# Fitting a nanobody to SsrA-binding protein

How can a binder grip a surface where lysines and polar loops surround a few hydrophobic side chains? This site on SsrA-binding protein, from the Parcubacteria group, poses that problem to a nanobody. All structures and binding effects here are predictions, not experimental findings.

Target: MKNDLPTIAENRRARFDYEVLETFDAGIELRGFEVKSAKTGHMQLAGGYVIVRGIELWLVNSHIPPYQPKNAPPDYKPDRNRRLLMHTEEIKRLAGLIKEKKSSLIPLRAYVKNNLIKIELGLARPRKKSDKREFIKKRSHEREMRETD

Starting nanobody: QVQLVESGGGLVQAGGSLRLSCAASGSTSRLFSLGWYRQAPGKQRELVAAIHGGIFTEYADSVKGRFTISRGNAKNTVYLQMNSLSVEDTAVYYCAARPLRTSPSSGPPGVPDYWGQGTQVTVSS

The two are predicted to dock like this:
Amino acid sequence: MKNDLPTIAENRRARFDYEVLETFDAGIELRGFEVKSAKTGHMQLAGGYVIVRGIELWLVNSHIPPYQPKNAPPDYKPDRNRRLLMHTEEIKRLAGLIKEKKSSLIPLRAYVKNNLIKIELGLARPRKKSDKREFIKKRSHEREMRETD
Amino acid sequence: QVQLVESGGGLVQAGGSLRLSCAASGSTSRLFSLGWYRQAPGKQRELVAAIHGGIFTEYADSVKGRFTISRGNAKNTVYLQMNSLSVEDTAVYYCAARPLRTSPSSGPPGVPDYWGQGTQVTVSS
């Protein structure tokens, strides 16, 4: 299963900021010099989001620093937009779900499958302030119970 | 709250071999990178070899073909097999570990958070 595959980036804040309704997987189109940086754990997904442009998906605000600065072009932007790879019919379905459920598409994690970097996407909507307080309170309560046992 | 304990250092003749071991303990479930750095007298600490995400290995150019990094069956252990040693491999070797970072502002890329005490490797001519 994909959850057994090595994770190279996580969007941990996403679990607090969003309620994830459904997950999807996509490839990601990377430059050759970005691959080593990502595989060594330097890719950052926090603050990232995904937009649909026609039949294309684009990951915005993902950050990949060059592993060695000399291996990147001088005008390289570590937070450049990056194309996600997904079958066209699935992109169309996802576009419909985003509109129907008034949701956002956010990157949850990056992982390696068959030597390729894949992105797990979440169809998600923001948690309200009261929902975040209740979520935090529940986790604190559960931790408290473990410590007293 | 990760402790790294190295073993396997010592004195060896040029052309010889050594195997270093590192055991990680504590809050190890979030570790992403485990590996080895070395520091020779008067030089900066340099990467020797690392395993990232349990599958991607990285080696310094100076040790490629001679050194092999591997994980033990327990994912908390990493080994460095050092073959064809030369005097220039003499250094203190440090086990180092890094968790998967969630923010680009965590300091210079690739700098490990946790370090062992180091083990001396001395190669005699």
């Amino acid at each position: 299963m994909k959850n057994d595959l090595p994770t190279i980036a996580e969007n941990r804040r996403a679990r607090f900021d969003y309620e994830v309704l459904e997950t999807f997987d996509a490839g990601i189109e990377l430059r050759g010099f970005e691959v080593k940086s990502a595989k060594t754990g330097h890719m950052q997904l926090a603050g990232g989001y995904v937009i649909v442009r026609g039949i294309e998906l684009w990951l915005v605000n993902s950050h990949i620093p060059p592993y060695q600065p000399k291996n990147a072009p001088p005008d390289y932007k570590p937070d450049r937009n990056r194309r996600l790879l997904m079958h066209t019919e699935e992109i169309k379905r996802l576009a419909g779900l985003i509109k129907e459920k008034k949701s956002s598409l956010i990157p949850l994690r990056a992982y390696v499958k068959n030597n390729l970097i894949k992105i797990e996407l979440g169809l998600a909507r923001p948690r309200k302030k009261s929902d975040k307080r209740e979520f935090i309170k529940k986790r604190s309560h559960e931790r408290e119970m473990r410590e007293t046992d | 709250q990760v402790q790294l304990v190295e073993s396997g250092g010592g004195l060896v003749q040029a052309g010889g071999s050594l195997r270093l071991s590192c055991a990680a303990s504590g809050s190890t479930s979030r570790l992403f990178s485990l590996g080895w750095y070395r520091q020779a007298p008067g030089k900066q600490r340099e990467l020797v070899a690392a395993i990232h995400g349990g599958i991607f290995t990285e080696y310094a150019d100076s040790v490629k073909g001679r050194f092999t990094i591997s994980r033990g069956n327990a994912k908390n252990t990493v080994y460095l097999q050092m073959n064809s040693l030369s005097v220039e491999d003499t250094a203190v070797y440090y086990c180092a570990a890094r968790p998967l970072r969630t923010s680009p502002s965590s300091g210079p890329p690739g700098v490990p958070d946790y370090w062992g005490q180091g083990t001396q490797v001395t190669v005699s001519s």

Numbering is sequential along each chain and follows no antibody scheme. Mutations are always in the binder, and each variant is compared with the best design so far, the reference.

## Variant 1

Isoleucine 55, in CDR2, rests against target Pro6; glycine 107, in CDR3, makes no lasting contact. Is the variant with isoleucine 55 to tyrosine and glycine 107 to arginine predicted to bind better?

Yes, and it becomes the reference. Tyr55 keeps target Pro6, adds Ile8 and Val112, and hydrogen-bonds to the Lys39 backbone. Binder Arg107 finds no steady partner, so the tyrosine's reach is the likelier explanation, though it is not tested alone.

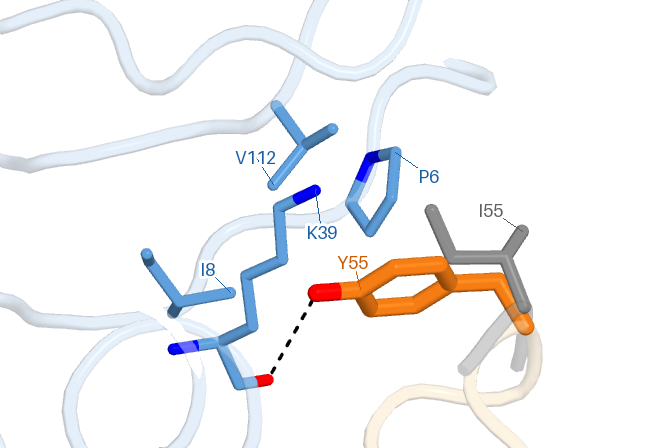
Isoleucine 55 to tyrosine (old side chain gray, new orange), with target Pro6, Ile8, Lys39 and Val112 in blue. Dashes in these pictures mark polar contacts in a single prediction; the text follows the consensus of the predictions, so the two can differ.

## Variant 2

Histidine 52 (CDR2) lies against target Thr40; arginine 98 (CDR3) hydrogen-bonds to that residue's backbone and touches His42. Do histidine 52 to asparagine and arginine 98 to leucine compromise predicted binding?

Yes, severely. No reliable pose emerges. Leucine cannot supply arginine's hydrogen bond, which may contribute.

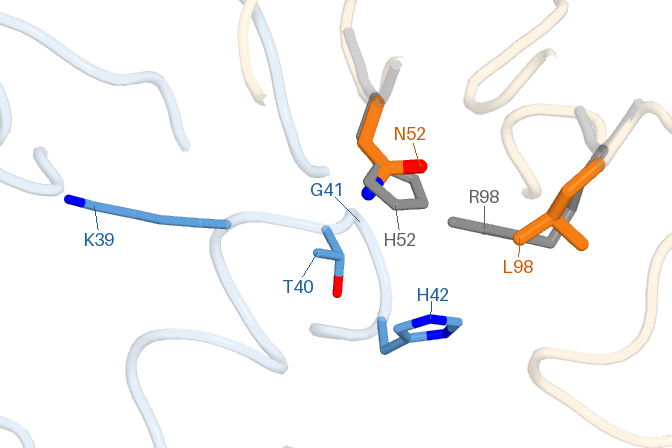
Both mutations, overlaid on the earlier pose beside target Thr40 and His42.

## Variant 3

Glutamate 58 (CDR2) forms a salt bridge with target Lys36 and a hydrogen bond with Tyr67; proline 104 (CDR3) grazes target Gln44 and Ala46. Would glutamate 58 to proline and proline 104 to leucine improve the binder?

Probably not; it looks far worse, and its placement is uncertain. Proline at 58 removes the charge and may distort the backbone.

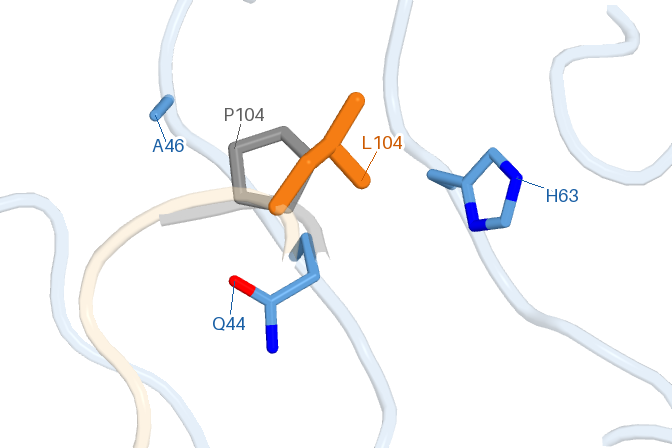
Proline 104 to leucine, with target Gln44, Ala46 and His63.

## Variant 4

In CDR2, glycine 53 skims target Pro6, tyrosine 55 covers it, and phenylalanine 56 meets target Lys36, Lys39 and Thr40. Do glycine 53 to tyrosine, tyrosine 55 to arginine and phenylalanine 56 to proline leave predicted affinity intact?

No, it drops sharply, with no dependable structure. Losing the rings at 55 and 56 plausibly strips away packing.

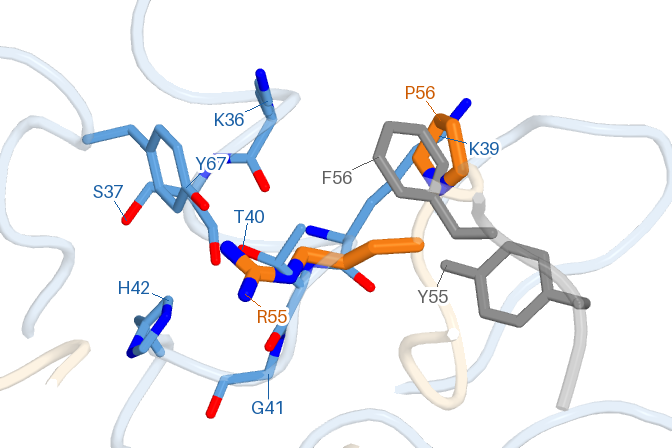
Binder Arg55 and Pro56, overlaid on the earlier pose near target Lys36, Lys39 and Thr40.

## Variant 5

Histidine 52 touches target Thr40, and proline 109 (CDR3) touches target His42 and Pro65. Would you expect histidine 52 to phenylalanine and proline 109 to arginine to loosen the hold?

Yes, the modelled hold loosens greatly. Phe52 keeps target Thr40, but Arg109 and Arg98 lose their packing against target His42, and Tyr55 loses target Ile8 and its hydrogen bond. The whole interface may have shifted.

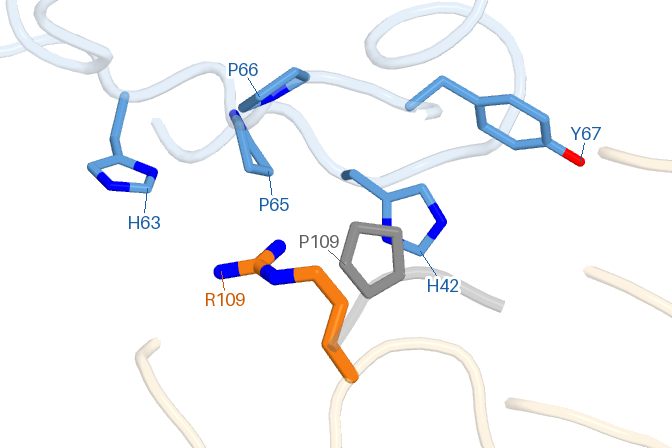
Proline 109 to arginine, with target His42 and Pro65.

## Variant 6

Histidine 52 sits on target Thr40, while proline 104 only brushes the target. Are histidine 52 to glutamate and proline 104 to glutamine predicted to give a better binder?

No, a far worse one, without a trustworthy pose. Burying a carboxylate against Thr40 could be costly.

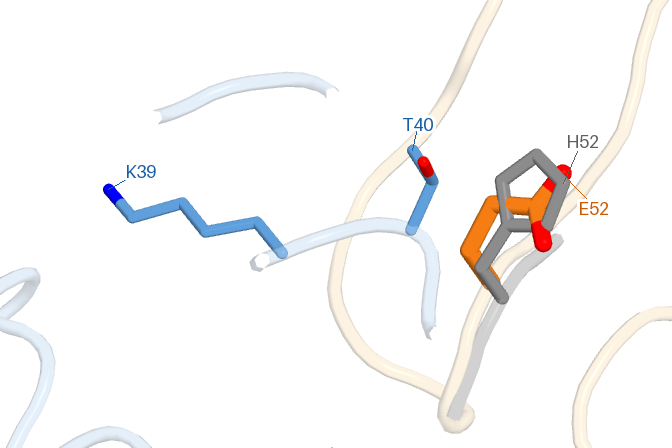
Histidine 52 to glutamate, with target Lys39 and Thr40.

## Variant 7

Phenylalanine 32 (CDR1) spans target Ile8, Thr40 and Gly41; proline 109 meets target His42 and Pro65. Do phenylalanine 32 to leucine and proline 109 to phenylalanine compromise computed binding?

Yes, heavily, and the contacts are unresolved. Leucine may underfill the ring's space, or CDR3 may need proline's stiffness.

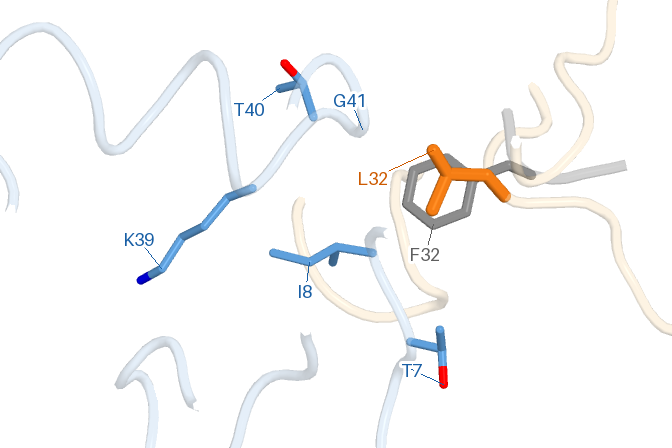
Phenylalanine 32 to leucine, with target Ile8, Thr40 and Gly41.

## Variant 8

Glycine 53 lies near target Pro6. Tyrosine 55 hydrogen-bonds to target Lys39, and the backbone of serine 103 (CDR3) to target Gln44. Would glycine 53 to aspartate, tyrosine 55 to phenylalanine and serine 103 to threonine help?

Probably not; the variant looks much worse and cannot be placed reliably. The missing tyrosine hydroxyl and crowding at 53 are both plausible causes.

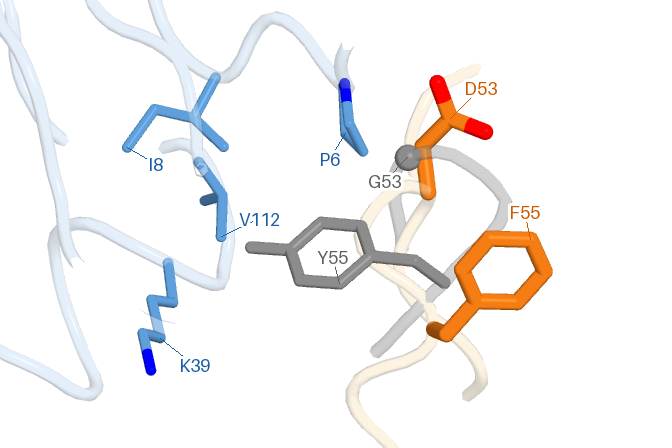
Binder Phe55 and Asp53, with target Pro6, Ile8, Lys39 and Val112.

## Variant 9

Serine 33 (CDR1) brushes target Thr40, and glycine 110 (CDR3) brushes target His42. Do serine 33 to threonine and glycine 110 to serine leave affinity intact?

Yes, predicted affinity is about the same, and the reference stays. Both contacts remain faint, while binder Tyr55 adds packing against target Lys39. Small additions seem tolerable here.

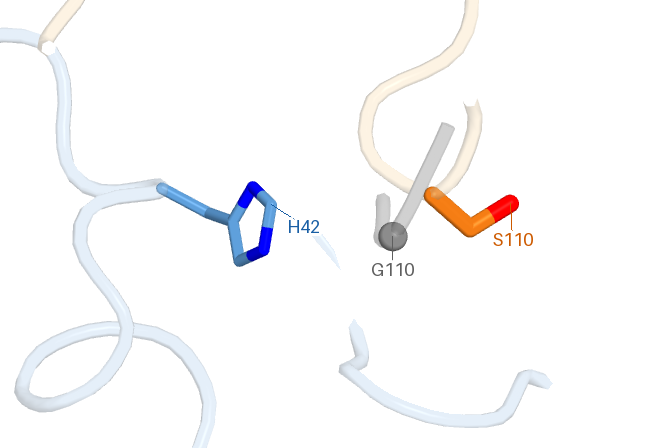
Glycine 110 to serine, with target His42.

## Variant 10

Phenylalanine 32 and histidine 52 share target Thr40. Would you expect phenylalanine 32 to leucine and histidine 52 to tyrosine to loosen the hold?

Yes, the predicted hold is far looser, with no clear pose. Leucine 32 again accompanies a loss, though the bulkier tyrosine could also spoil the fit.

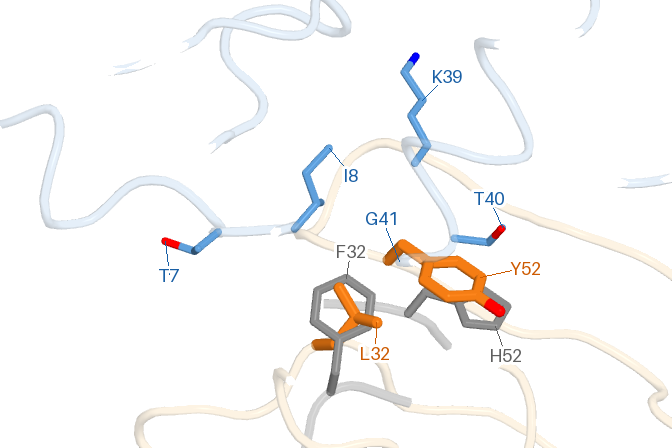
Binder Leu32 and Tyr52, with target Ile8, Thr40 and Gly41.

## Variant 11

Glycine 53 skims target Pro6; arginine 101 (CDR3) hydrogen-bonds through its backbone to target Gln44. Are glycine 53 to leucine and arginine 101 to serine predicted to improve binding?

No, it is predicted far worse, and the geometry is uncertain. Position 53 may lack room for a large side chain.

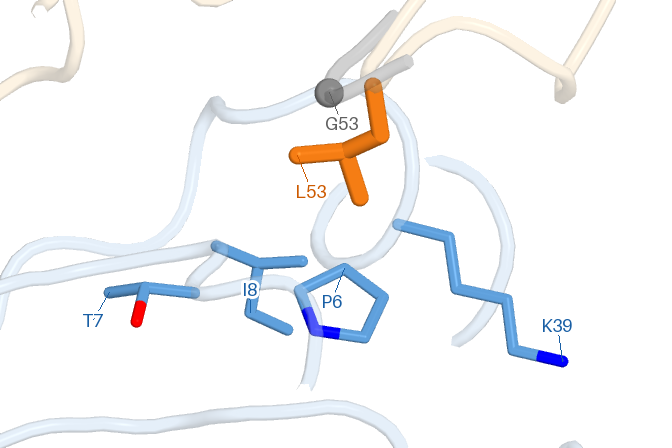
Glycine 53 to leucine, with target Pro6, Thr7, Ile8 and Lys39.

## Variant 12

Phenylalanine 32 and leucine 100 (CDR3) both cover target Ile8 and Gly41; glutamate 58 pairs with target Lys36. Do phenylalanine 32 to methionine, glutamate 58 to arginine and leucine 100 to aspartate compromise predicted binding?

Yes, badly, leaving no credible pose. Arginine probably repels Lys36, and aspartate is a poor partner for hydrophobic Ile8.

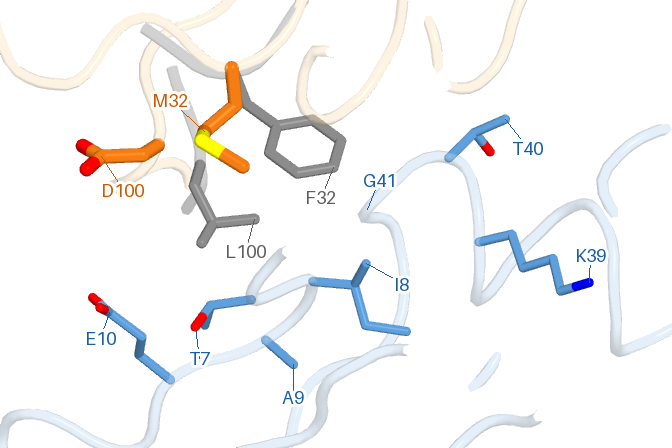
Binder Met32 and Asp100, overlaid on the earlier pose near target Ile8 and Gly41.

## Variant 13

The binder's rings at 32 and 52 both press on target Thr40. Would phenylalanine 32 to aspartate and histidine 52 to glutamine make it better?

Probably not; it looks far worse and finds no convincing position. Trading both rings for polar groups likely sacrifices packing.

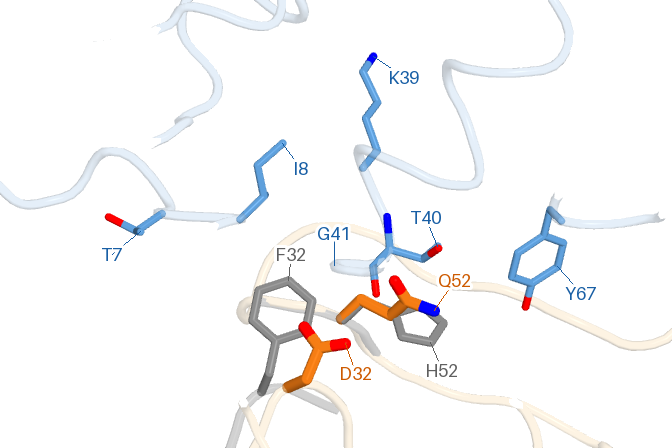
Binder Asp32 and Gln52, overlaid on the earlier pose near target Ile8 and Thr40.

## Variant 14

Phenylalanine 56 lies along target Lys36, Lys39 and Thr40; valine 111 (CDR3) has no steady partner. Do phenylalanine 56 to tyrosine and valine 111 to threonine leave affinity unchanged?

No, predicted affinity actually increases, and this becomes the reference. Tyr56 keeps the same partners and Thr111 gains none, so the contacts do not explain the improvement.

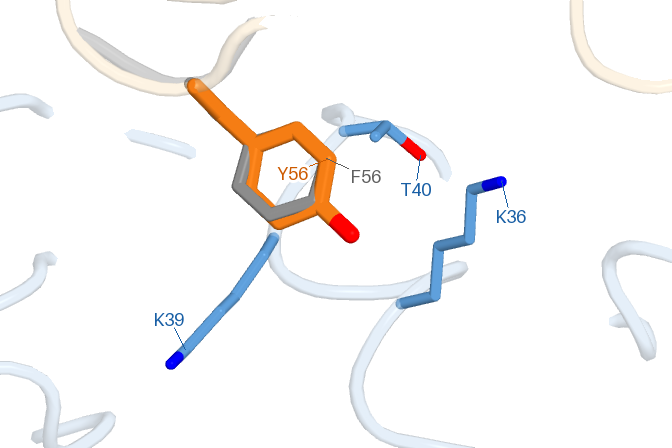
Phenylalanine 56 to tyrosine, with target Lys36, Lys39 and Thr40.

## Variant 15

Glutamate 58 engages target Lys36 and Tyr67, proline 99 (CDR3) makes no lasting contact, and the backbone of arginine 101 bonds to target Gln44. Would you expect glutamate 58 to aspartate, proline 99 to leucine and arginine 101 to histidine to loosen the hold?

No, the computed hold tightens, and all three carry forward. Asp58 keeps the salt bridge but loses target Tyr67, His101 keeps the backbone bond, and Leu99 stays unengaged. Binder Pro104 gains target His63 while Leu100 loses target Thr7, so CDR3 may settle differently, but no single mutation can be credited.

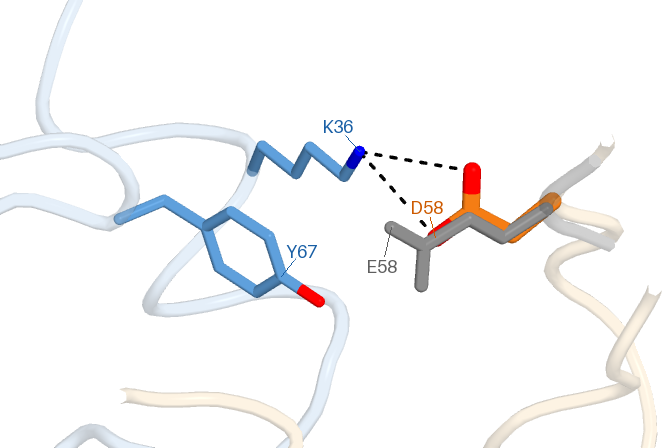
Glutamate 58 to aspartate, with target Lys36 and Tyr67.

## Variant 16

Arginine 30 (CDR1) sits near the like charge of target Arg12; the backbone of glycine 110 bonds to target His42. Are arginine 30 to lysine and glycine 110 to tyrosine predicted to give a better binder?

No, a far worse one. Lys30 still faces target Arg12. Tyr110 trades the backbone bond for packing and hydrogen bonds to target Ser37, Pro66 and Tyr67, while Tyr55 loses packing against target Ile8 and Lys39. The added bulk may displace CDR2.

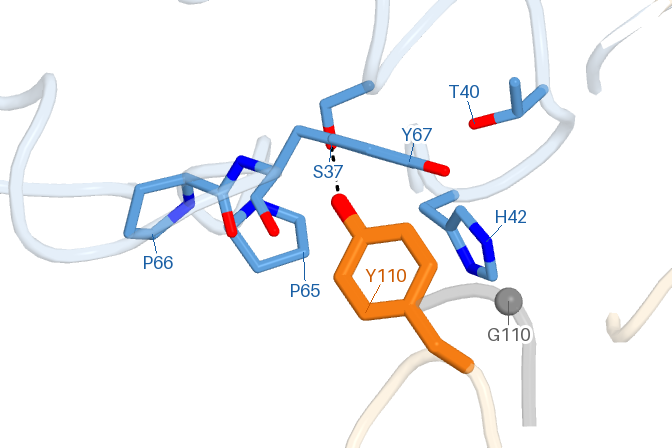
Glycine 110 to tyrosine, with target Ser37, His42, Pro66 and Tyr67.

## Variant 17

Histidine 52 rests on target Thr40, and glycine 110 bonds to target His42. Do histidine 52 to serine and glycine 110 to glutamate compromise predicted binding?

Yes, greatly. Glu110 adds hydrogen bonds to target Thr40 and His42, but Ser52 hardly reaches Thr40, and Tyr55 again loses packing against target Ile8 and Lys39. The new polar contacts apparently cannot repay those losses.

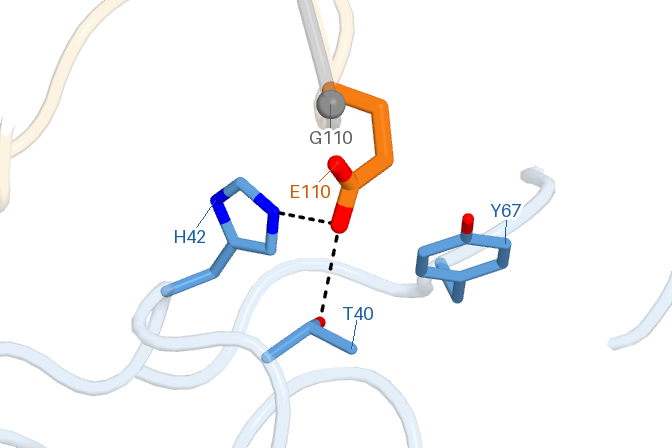
Glycine 110 to glutamate, with target Thr40, His42 and Tyr67.

## What this target wants

The best design is variant 15, which includes the mutations of variants 1 and 14 and is predicted to bind far better than the start.

Final nanobody: QVQLVESGGGLVQAGGSLRLSCAASGSTSRLFSLGWYRQAPGKQRELVAAIHGGYYTDYADSVKGRFTISRGNAKNTVYLQMNSLSVEDTAVYYCAARLLHTSPSSRPPGTPDYWGQGTQVTVSS

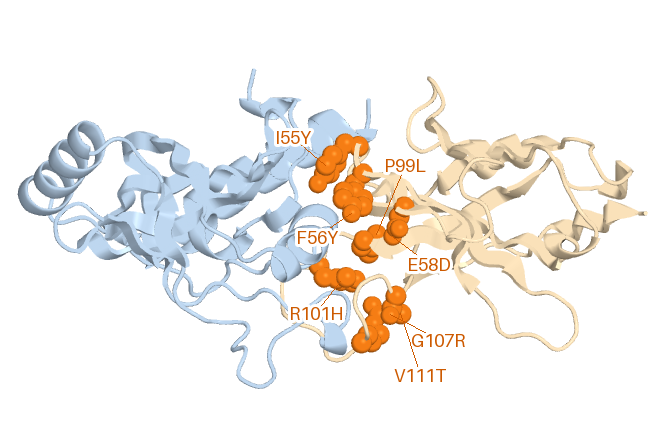
The final complex, target pale blue and binder pale orange, with mutated side chains as orange spheres.

The predictions favor rings around target Thr40: binder Phe32, His52 and Tyr56. They also favor Tyr55 across target Pro6, Ile8 and Val112, hydrophobic Leu100 beside target Ile8, and an acid at 58 facing target Lys36. In CDR3, they favor keeping Arg98 and Pro109 against target His42, along with the backbone hydrogen bonds from positions 101, 103 and 110.

They argue against replacing binder Phe32, His52 or Gly53, and against bulk at 110, even when it adds hydrogen bonds. Because every variant combines mutations, each of these preferences remains an inference.